Researcher: The target is a DUF2948 family protein from Alphaproteobacteria: MSDPLKIMGRSPEEVTILSGLLQDTTVRVGDIAWLAEEHRFAFVGNRFRWEKKRRFLRPKGERVRTGFHMNGILEAKLHGIDLSQKDEVLALLDIEAHENGDDFFILINFADGKGIRLKAECIEAMLSDLSDDWEALARPHHDA

The starting design is an 86-residue minibinder: MLNLEDMMNDSLWVELPANEDGSPAAERARAAIRDLEAGLNKPPPEGEEALGSGRVLSAAEFLRYFRGRRAARERLRVIEARVAAR

In silico complex, binder last:
Amino acid sequence: MSDPLKIMGRSPEEVTILSGLLQDTTVRVGDIAWLAEEHRFAFVGNRFRWEKKRRFLRPKGERVRTGFHMNGILEAKLHGIDLSQKDEVLALLDIEAHENGDDFFILINFADGKGIRLKAECIEAMLSDLSDDWEALARPHHDA
Amino acid sequence: MLNLEDMMNDSLWVELPANEDGSPAAERARAAIRDLEAGLNKPPPEGEEALGSGRVLSAAEFLRYFRGRRAARERLRVIEARVAAR
């Protein structure tokens, strides 16, 4: 994979940039994580590479496995998502960050009127195209 | 599509349960975060080779990198159009 993206956004305007790159990302419900004790919200999905030129050998474009996460998250709520349907695929439409007094609300819109709302103490969002061996970096197994 | 009014209407929103340590979703999220954190520890590259270096860019650096390259301008138009079309 050439030119993987690893991009940080620290303002509502920068979240808008990440949102543009994440448009049409497909996300399995079972790949959404609310890590409340760490104040982190995350998902892994398949991002369409909008930044790449369409090429003769790849006329439909290409997708890449991508992680997105936000730090400083205080609350996470959802609308219209059935968490029991782990294999259901959501299509990401956009992510918006809005000031709300001394903190922020984050609105993540998916197709079909589904959404996630986060409350954040600060804006710190990360987009990372994952290496081919990204899962091999998970916790080591302790085998007998 | 949910809008700002919907966002502020607390009656539309239900708690997202926190994921337990060790759940598959939590483990995948942590693996993805570890992959990104490897890029945070890389020194800044010199010159125009920042993209693809594995280093984490700010969104501003990303846009500057692509604006400074003639070949990448078409790609930036796609991103900017998507951002503006919301």
């Amino acid at each position: 994979m050439s030119d993987p993206l690893k991009i940080m956004g620290r303002s509502p305007e920068e979240v808008t940039i990440l949102s543009g790159l994440l448009q049409d990302t497909t996300v399995r419900v079972g790949d959404i994580a609310w890590l409340a004790e760490e104040h982190r919200f995350a998902f892994v999905g398949n991002r369409f590479r909008w930044e790449k030129k369409r090429r003769f050998l790849r006329p439909k474009g290409e997708r890449v496995r991508t992680g997105f996460h936000m730090n400083g998250i205080l609350e996470a709520k959802l609308h219209g998502i059935d968490l029991s349907q782990k294999d259901e695929v959501l299509a990401l439409l956009d992510i918006e960050a809005h000031e709300n007094g001394d903190d922020f609300f984050i609105l993540i819109n998916f197709a079909d009127g589904k959404g996630i709302r986060l409350k954040a103490e600060c804006i710190e969002a990360m987009l990372s195209d994952l290496s081919d061996d990204w899962e091999a970096l998970a916790r080591p197994h302790h085998d007998a | 599509m949910l809008n700002l009014e919907d966002m502020m209407n607390d009656s539309l929103w239900v708690e997202l349960p926190a994921n337990e340590d060790g759940s598959p979703a939590a483990e995948r999220a942590r693996a993805a975060i570890r992959d990104l954190e490897a890029g945070l520890n890389k020194p800044p590259p010199e010159g125009e080779e920042a993209l693809g270096s594995g280093r984490v860019l700010s969104a501003a650096e990303f846009l500057r990198y692509f604006r400074g390259r003639r070949a990448a301008r078409e790609r930036l138009r796609v991103i900017e159009a998507r951002v503006a079309a919301r």

Where do they meet?

Modeller: The binder's opening segment lies along target strands carrying K77 to H79, L107 and R117. Its helix 2 crosses target H69, M126, L130 and W134, and a later loop pairs with target K6 and M8. Helices 3 and 4 cover the target helix around I17 and the loop around W50. Every structure and outcome here comes from computation, not from measurement.

Researcher: Binder V83, in helix 4, rests against target T16. Could V83->L weaken the interaction?

Modeller: Unlikely; it is predicted to strengthen it. L83 keeps T16 and also reaches target E13 and I17, so the longer hydrophobic side chain probably covers this helix more fully. This mutant becomes the best design so far.

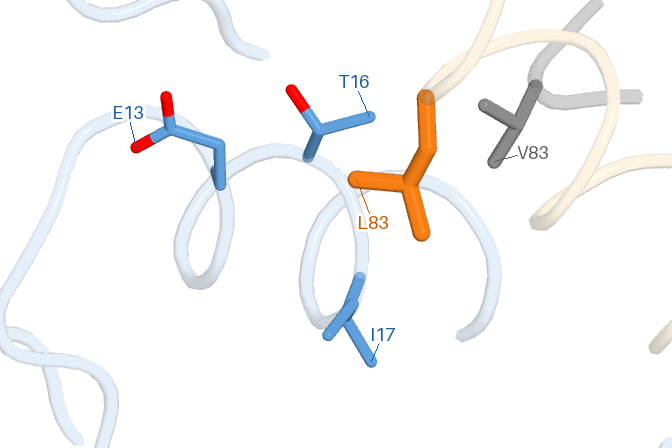
V83->L beside target E13, T16 and I17, with the old binder overlaid on the new pose, the old side chain gray, the new one orange and target residues blue. Here and below, any dashes link polar atoms that lie close in one sampled model; the discussion ignores those that don't recur across predictions.

Researcher: Binder D35, in helix 2, forms a salt bridge with target K6, touches L130 and hydrogen-bonds to S131. Is complex formation favoured or disfavoured by D35->F?

Modeller: Neither, in the prediction. F35 lies against target K6, L130, S131, W134 and L137, and its backbone hydrogen-bonds to K6. The new packing may only repay the lost polar interactions. D35 stays.

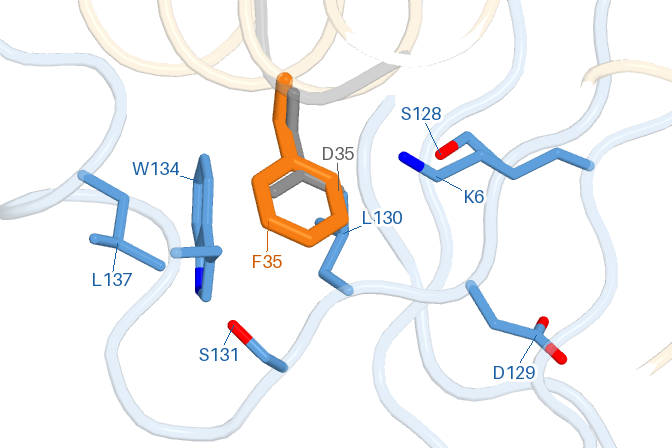
D35->F among target K6, L130, S131, W134 and L137.

Researcher: Binder N3, in the opening loop, only grazes target L107. Tell me whether N3->T affects binding.

Modeller: It isn't predicted to. Threonine is just as peripheral, which probably explains why exchanging these small polar residues matters little. The mutation is not kept.

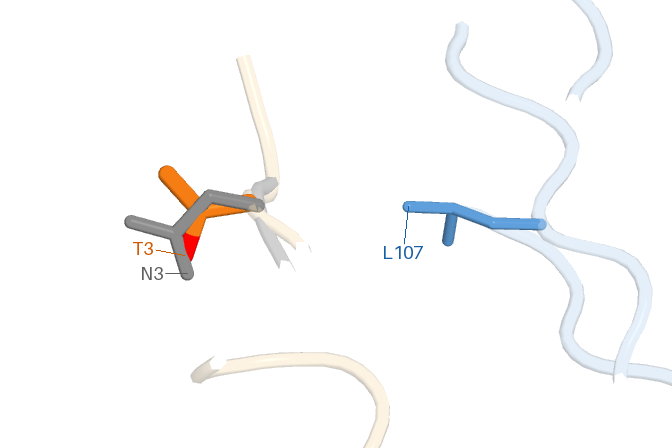
N3->T near target L107.

Researcher: Binder M8, in helix 1, leans on target F105. With M8->F, is binding tightened or loosened?

Modeller: Seemingly neither, as modelled. The ring keeps F105 and adds target N100, but methionine may already supply the hydrophobic contact that is useful here. M8 stays.

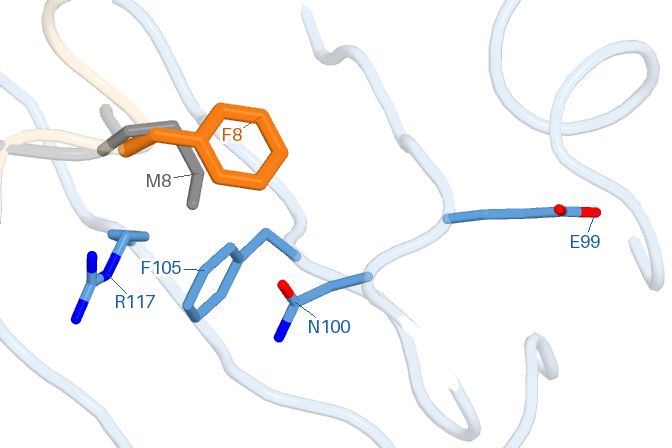
M8->F beside target N100 and F105.

Researcher: Binder A31, in helix 2, touches target W134 and A138. How would A31->T change engagement?

Modeller: It leaves predicted engagement about the same. T31 contacts W134 but not A138, and its hydroxyl finds no hydrogen bond to the target, so it seems tolerated without being useful. Alanine stays.

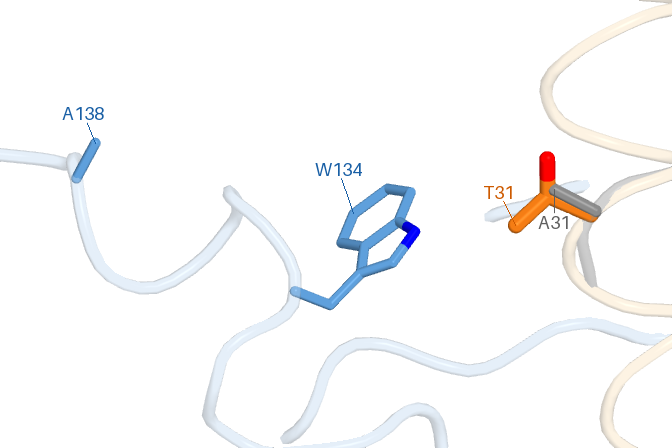
A31->T with target W134 and A138.

Researcher: Binder L36, also in helix 2, sits against target K6, M126 and S128. Does L36->Q undermine what the best design so far does well?

Modeller: No, it is expected to keep pace. Q36 loses K6 but holds M126 and S128, suggesting that this partly polar patch accepts an amide of similar bulk. Leucine is retained.

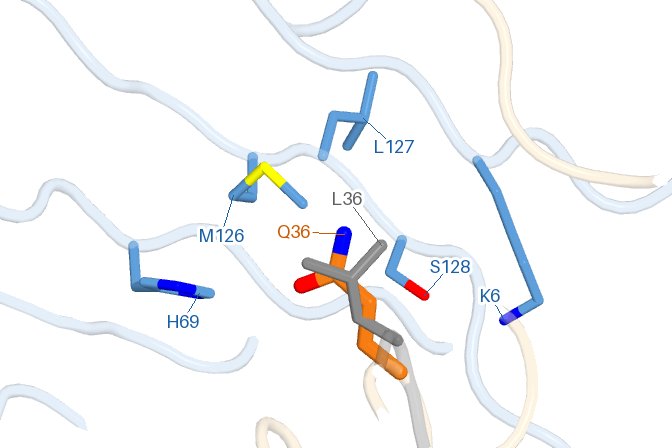
L36->Q near target K6, M126 and S128.

Researcher: Binder E15, in a loop, just brushes target A76 and K77. Could E15->F weaken the interaction?

Modeller: Unlikely; the computed interaction stays similar. F15 settles against target E75 and K77, whose flexible, charged side chains probably offer a ring little shelter from water. It is not carried forward.

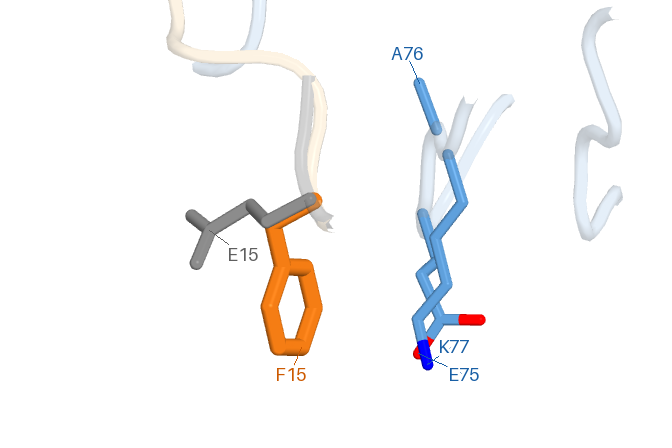
E15->F alongside target E75, A76 and K77.

Researcher: Binder loop residue L12 contacts target H79 and hydrogen-bonds to it through its backbone. A32 in helix 2 touches target L130, and A72, in the loop before helix 4, touches target E51. Do L12->Q, A32->R and A72->Q together favour or disfavour complex formation?

Modeller: They are predicted to disfavour it. Q12 keeps its contacts and Q72 adds target K52. R32 adds target G67 and hydrogen bonds to S128 and D129, while binder R28 and A31 lose their packing against target W134. The bulky arginine may disturb how helix 2 sits, though the mutations cannot be separated here. None is kept.

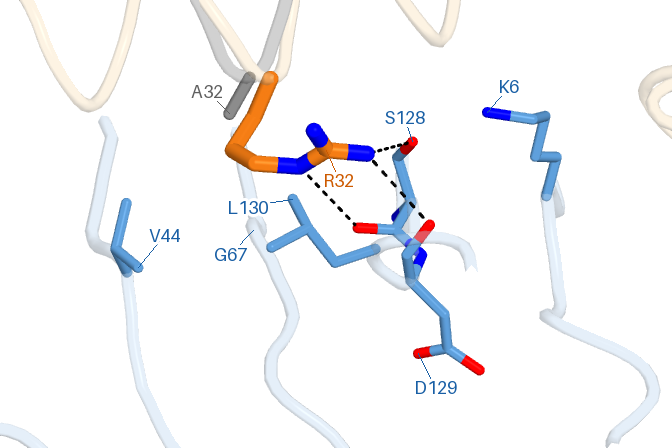
A32->R among target G67, S128, D129 and L130.

Researcher: Binder F66, in helix 3, lies against target E51. Tell me whether F66->I affects binding.

Modeller: It doesn't appear to in the model. I66 contacts target W50 instead, as do binder F62 and A72, so one packing arrangement may simply replace a comparable one. F66 stays.

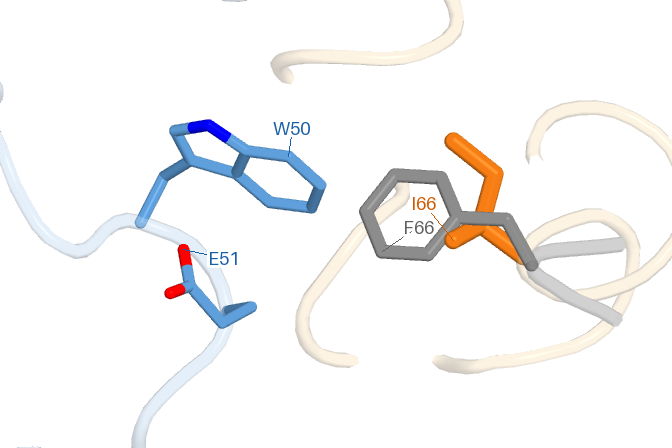
F66->I beside target W50 and E51.

Researcher: In the binder's loops, L2 touches target H79 and L107, while L16 nestles among target W34, F41, A76, L78 and L83. Binder R75, in helix 4, touches target W50 and hydrogen-bonds to Q23 and the G20 backbone. With L2->I, L16->Y and R75->Q, is binding tightened or loosened?

Modeller: Neither, by the look of the prediction. I2 adds target G113, Y16 adds target I32, K77 and I116, and Q75 preserves the hydrogen bonds. Each replacement seems able to do the old job, although the added packing may be offset by lost polar contacts from binder D35 to target K6 and binder R82 to target Q23. The set is dropped.

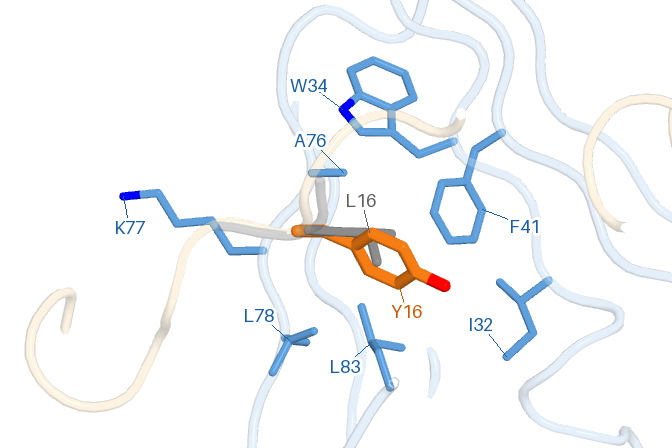
L16->Y among target I32, W34, F41, L78 and L83.

Researcher: How would L12->V alone change engagement, given that this binder leucine rests on target H79?

Modeller: Modelled engagement is essentially unchanged. V12 keeps both the packing and the backbone hydrogen bond to H79, as glutamine does, so these contacts probably depend little on the side chain. L12 stays.

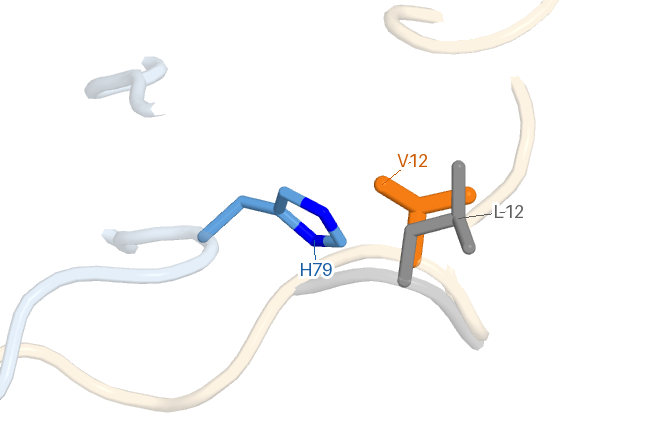
L12->V next to target H79.

Researcher: Binder A26, in helix 2, skims target A33 and L35, and binder I79, in helix 4, presses on target I17 and G20. Do A26->K and I79->S, combined with L2->I beside target H79 and L107, undermine the best design so far?

Modeller: Yes, they are predicted to. I2 again adds target G113, and K26 gains packing against L35 and a salt bridge with target E37. But S79 hardly reaches the target, and binder R75 loses its hydrogen bonds to G20 and Q23. Losing hydrophobic bulk at 79 is a plausible cause, though not an isolated one. All three are discarded.

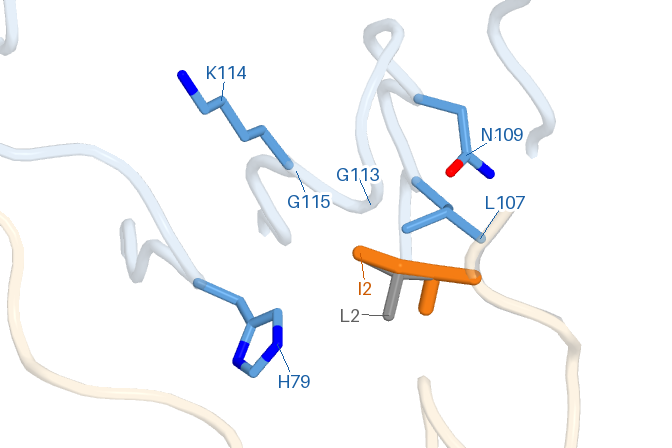
L2->I near target H79, L107, N109 and G113.

Researcher: Binder E27, in helix 2, touches target P140; R75 bonds to target G20 and Q23; and the terminal R86 lies over target P12, E13 and T16. Could E27->D, R75->K and R86->K weaken the interaction?

Modeller: Yes, the prediction is that they weaken it. K75 keeps the hydrogen bonds, but D27 has no lasting contact and K86 only grazes T16. Every charge is preserved, so shorter reach may be the problem, without any one mutation being singled out. None is adopted.

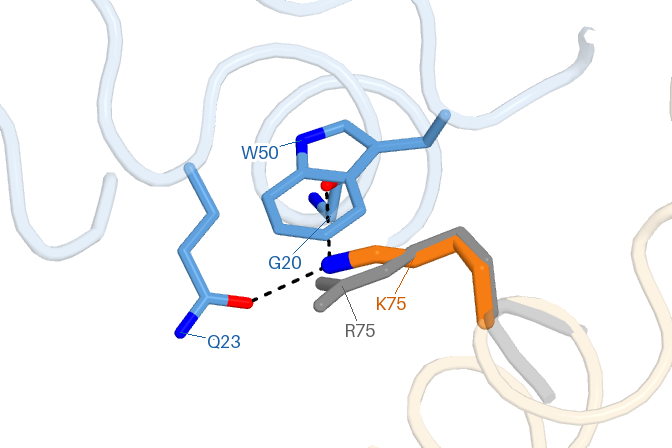
R75->K with target G20, Q23 and W50.

Researcher: Binder A72 touches target E51 from the loop between helices 3 and 4. Is complex formation favoured or disfavoured by A72->G?

Modeller: Favoured, as computed. G72 itself only brushes target W50 and E51, so its own contacts don't explain the gain. Elsewhere, binder R75 gains packing against target Q23, and binder L51 against target D3. Glycine's backbone freedom may let the neighbouring helices settle. This is now the best design so far, carrying L83 and G72.

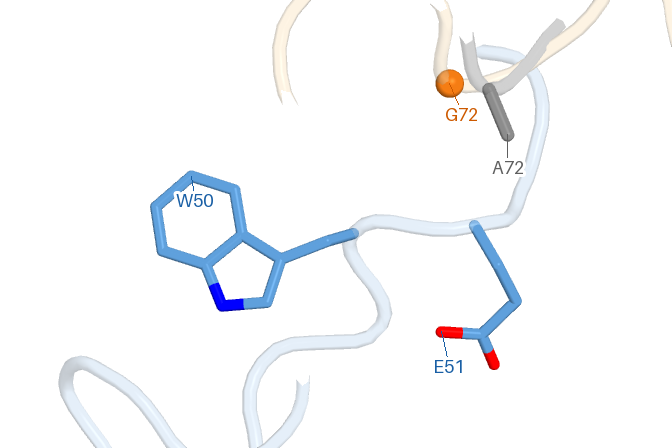
A72->G near target W50 and E51.

Researcher: Binder G68, in helix 3, has no persistent contact with the target. Tell me whether G68->K affects binding.

Modeller: It isn't expected to. Lysine finds no stable partner on the target either, which probably leaves its charge with little to contribute. G68 stays.

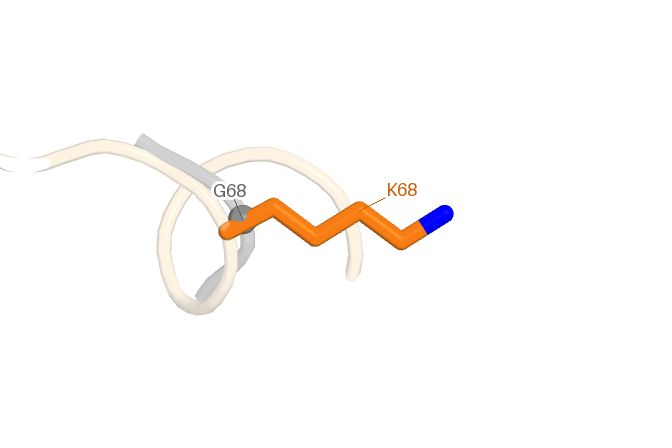
G68->K, with no target residue close enough to draw.

Researcher: Binder D35 still pairs with target K6 and contacts L130 and S131. With D35->F now that G72 is present, is binding tightened or loosened?

Modeller: Again neither, in the model. The ring reaches target W134 and L137 at the cost of the salt bridge and the S131 hydrogen bond, apparently the same even trade. This mutant is set aside.

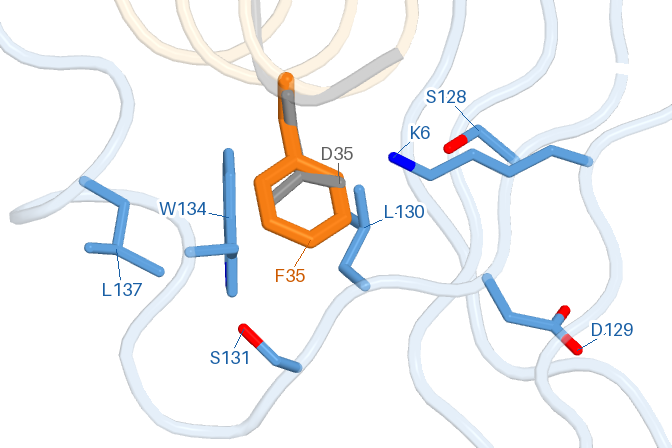
D35->F beside target K6, L130, S131, W134 and L137.

Researcher: And how would N3->T change engagement in this background, where binder N3 still skims target L107?

Modeller: It leaves computed engagement much as it is. T3 scarcely meets L107 either, again suggesting a position at the margin of the site. N3 stays.

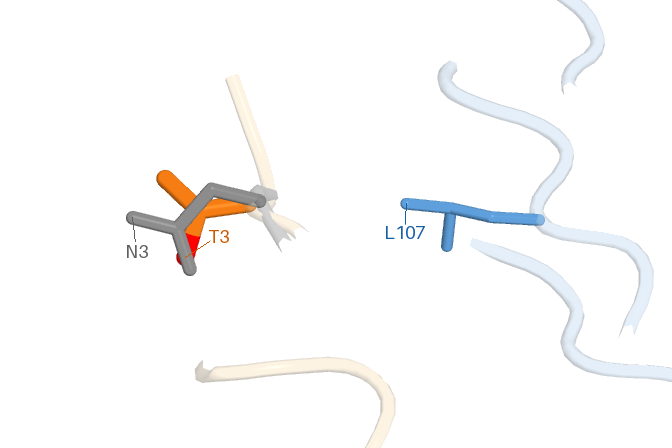
N3->T alongside target L107.

Researcher: Binder D35 has its salt bridge to target K6, L36 now touches target M126 and S128, and loop residue P45 makes no lasting contact. Wait on those a moment: binder R82, in helix 4, hydrogen-bonds to target Q23. Does R82->Y undermine the best design so far?

Modeller: Yes, and the predicted loss is large. Y82 hydrogen-bonds to target S19 and lies against S19, G20, Q23 and D94. However, the hydrogen bond to Q23 is gone, and binder R75 also loses its bonds to G20 and Q23. The rigid ring probably disrupts a polar network that the extra packing cannot replace. R82 stays.

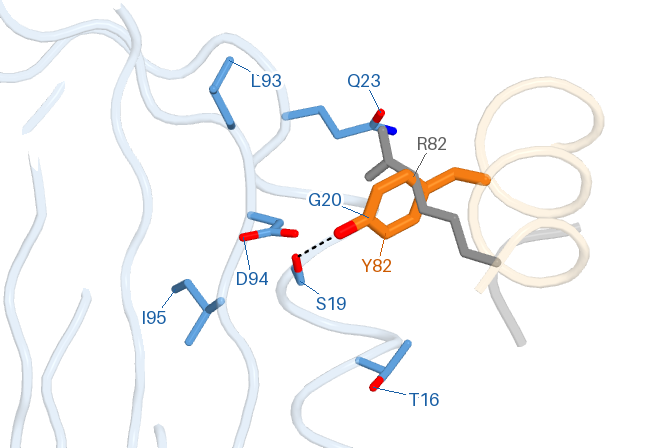
R82->Y near target S19, G20, Q23 and D94, with the old binder overlaid on the new pose.

Researcher: Back to binder D35 at target K6, L36 at target M126 and S128, and the unengaged P45. Could D35->F, L36->F and P45->V together weaken the interaction?

Modeller: Unlikely; they are predicted to strengthen it, and all three are kept. F35 contacts target K6, L130, S131 and W134, with a backbone hydrogen bond to K6. F36 keeps M126 and S128 and adds target K6, M8 and H69, while V45 has no stable contact. Since F35 alone changes little, the broader coverage by F36, or by the two rings together, is the likeliest reason. An indirect effect of V45 cannot be excluded.

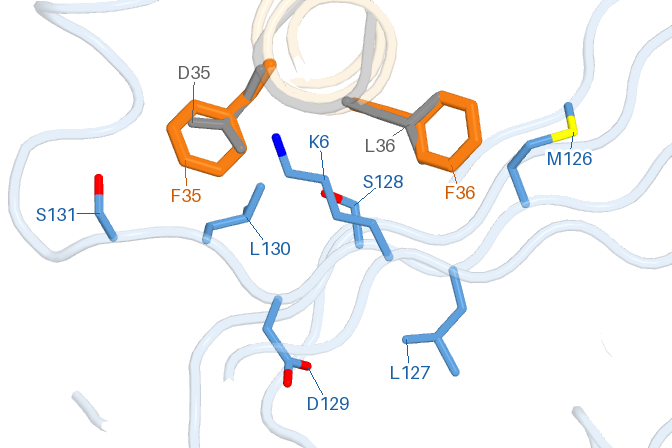
D35->F and L36->F among target K6, M126, S128, L130 and S131.

Researcher: Which design is best overall?

Modeller: The one carrying D35->F, L36->F, P45->V, A72->G and V83->L. It is predicted to be far better than the start, with a confidently modelled interface: MLNLEDMMNDSLWVELPANEDGSPAAERARAAIRFFEAGLNKPPVEGEEALGSGRVLSAAEFLRYFRGRRAGRERLRVIEARLAAR

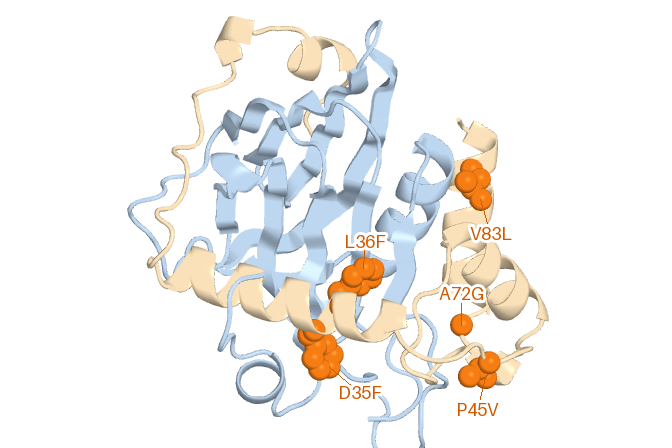
The whole final complex, with the target pale blue, the binder pale orange and side chains that differ from the start as orange spheres.

Researcher: So what does this target want from a binder?

Modeller: The predictions favour hydrophobic packing alongside backbone pairing. Binder M7, W13 and L16 cover the target strands around L107, H79 and F41, and binder F62 covers target L5, I7 and L21. Binder V14, L16, N19, L57 and A59 make backbone-to-backbone hydrogen bonds. Most of these positions are never varied, so their importance is inferred from contacts.

On binder helix 4, the predictions favour leucine at 83, probably a sizeable hydrophobic residue at 79, and long hydrogen-bond donors at 75 and 82 facing target G20 and Q23, with glycine at 72 in the preceding loop. On helix 2, they favour aromatic rings at 35 and 36, at least in the company of V45.

They argue most strongly against tyrosine at 82. More tentatively, since the evidence comes from combined mutations, they discourage bulk at 32 and shorter side chains at 27, 79 and 86. The changes tried at binder 3, 8, 15 and 68 offer little, and extra contacts appear to be a poor bargain when they displace the hydrogen bonds around target Q23.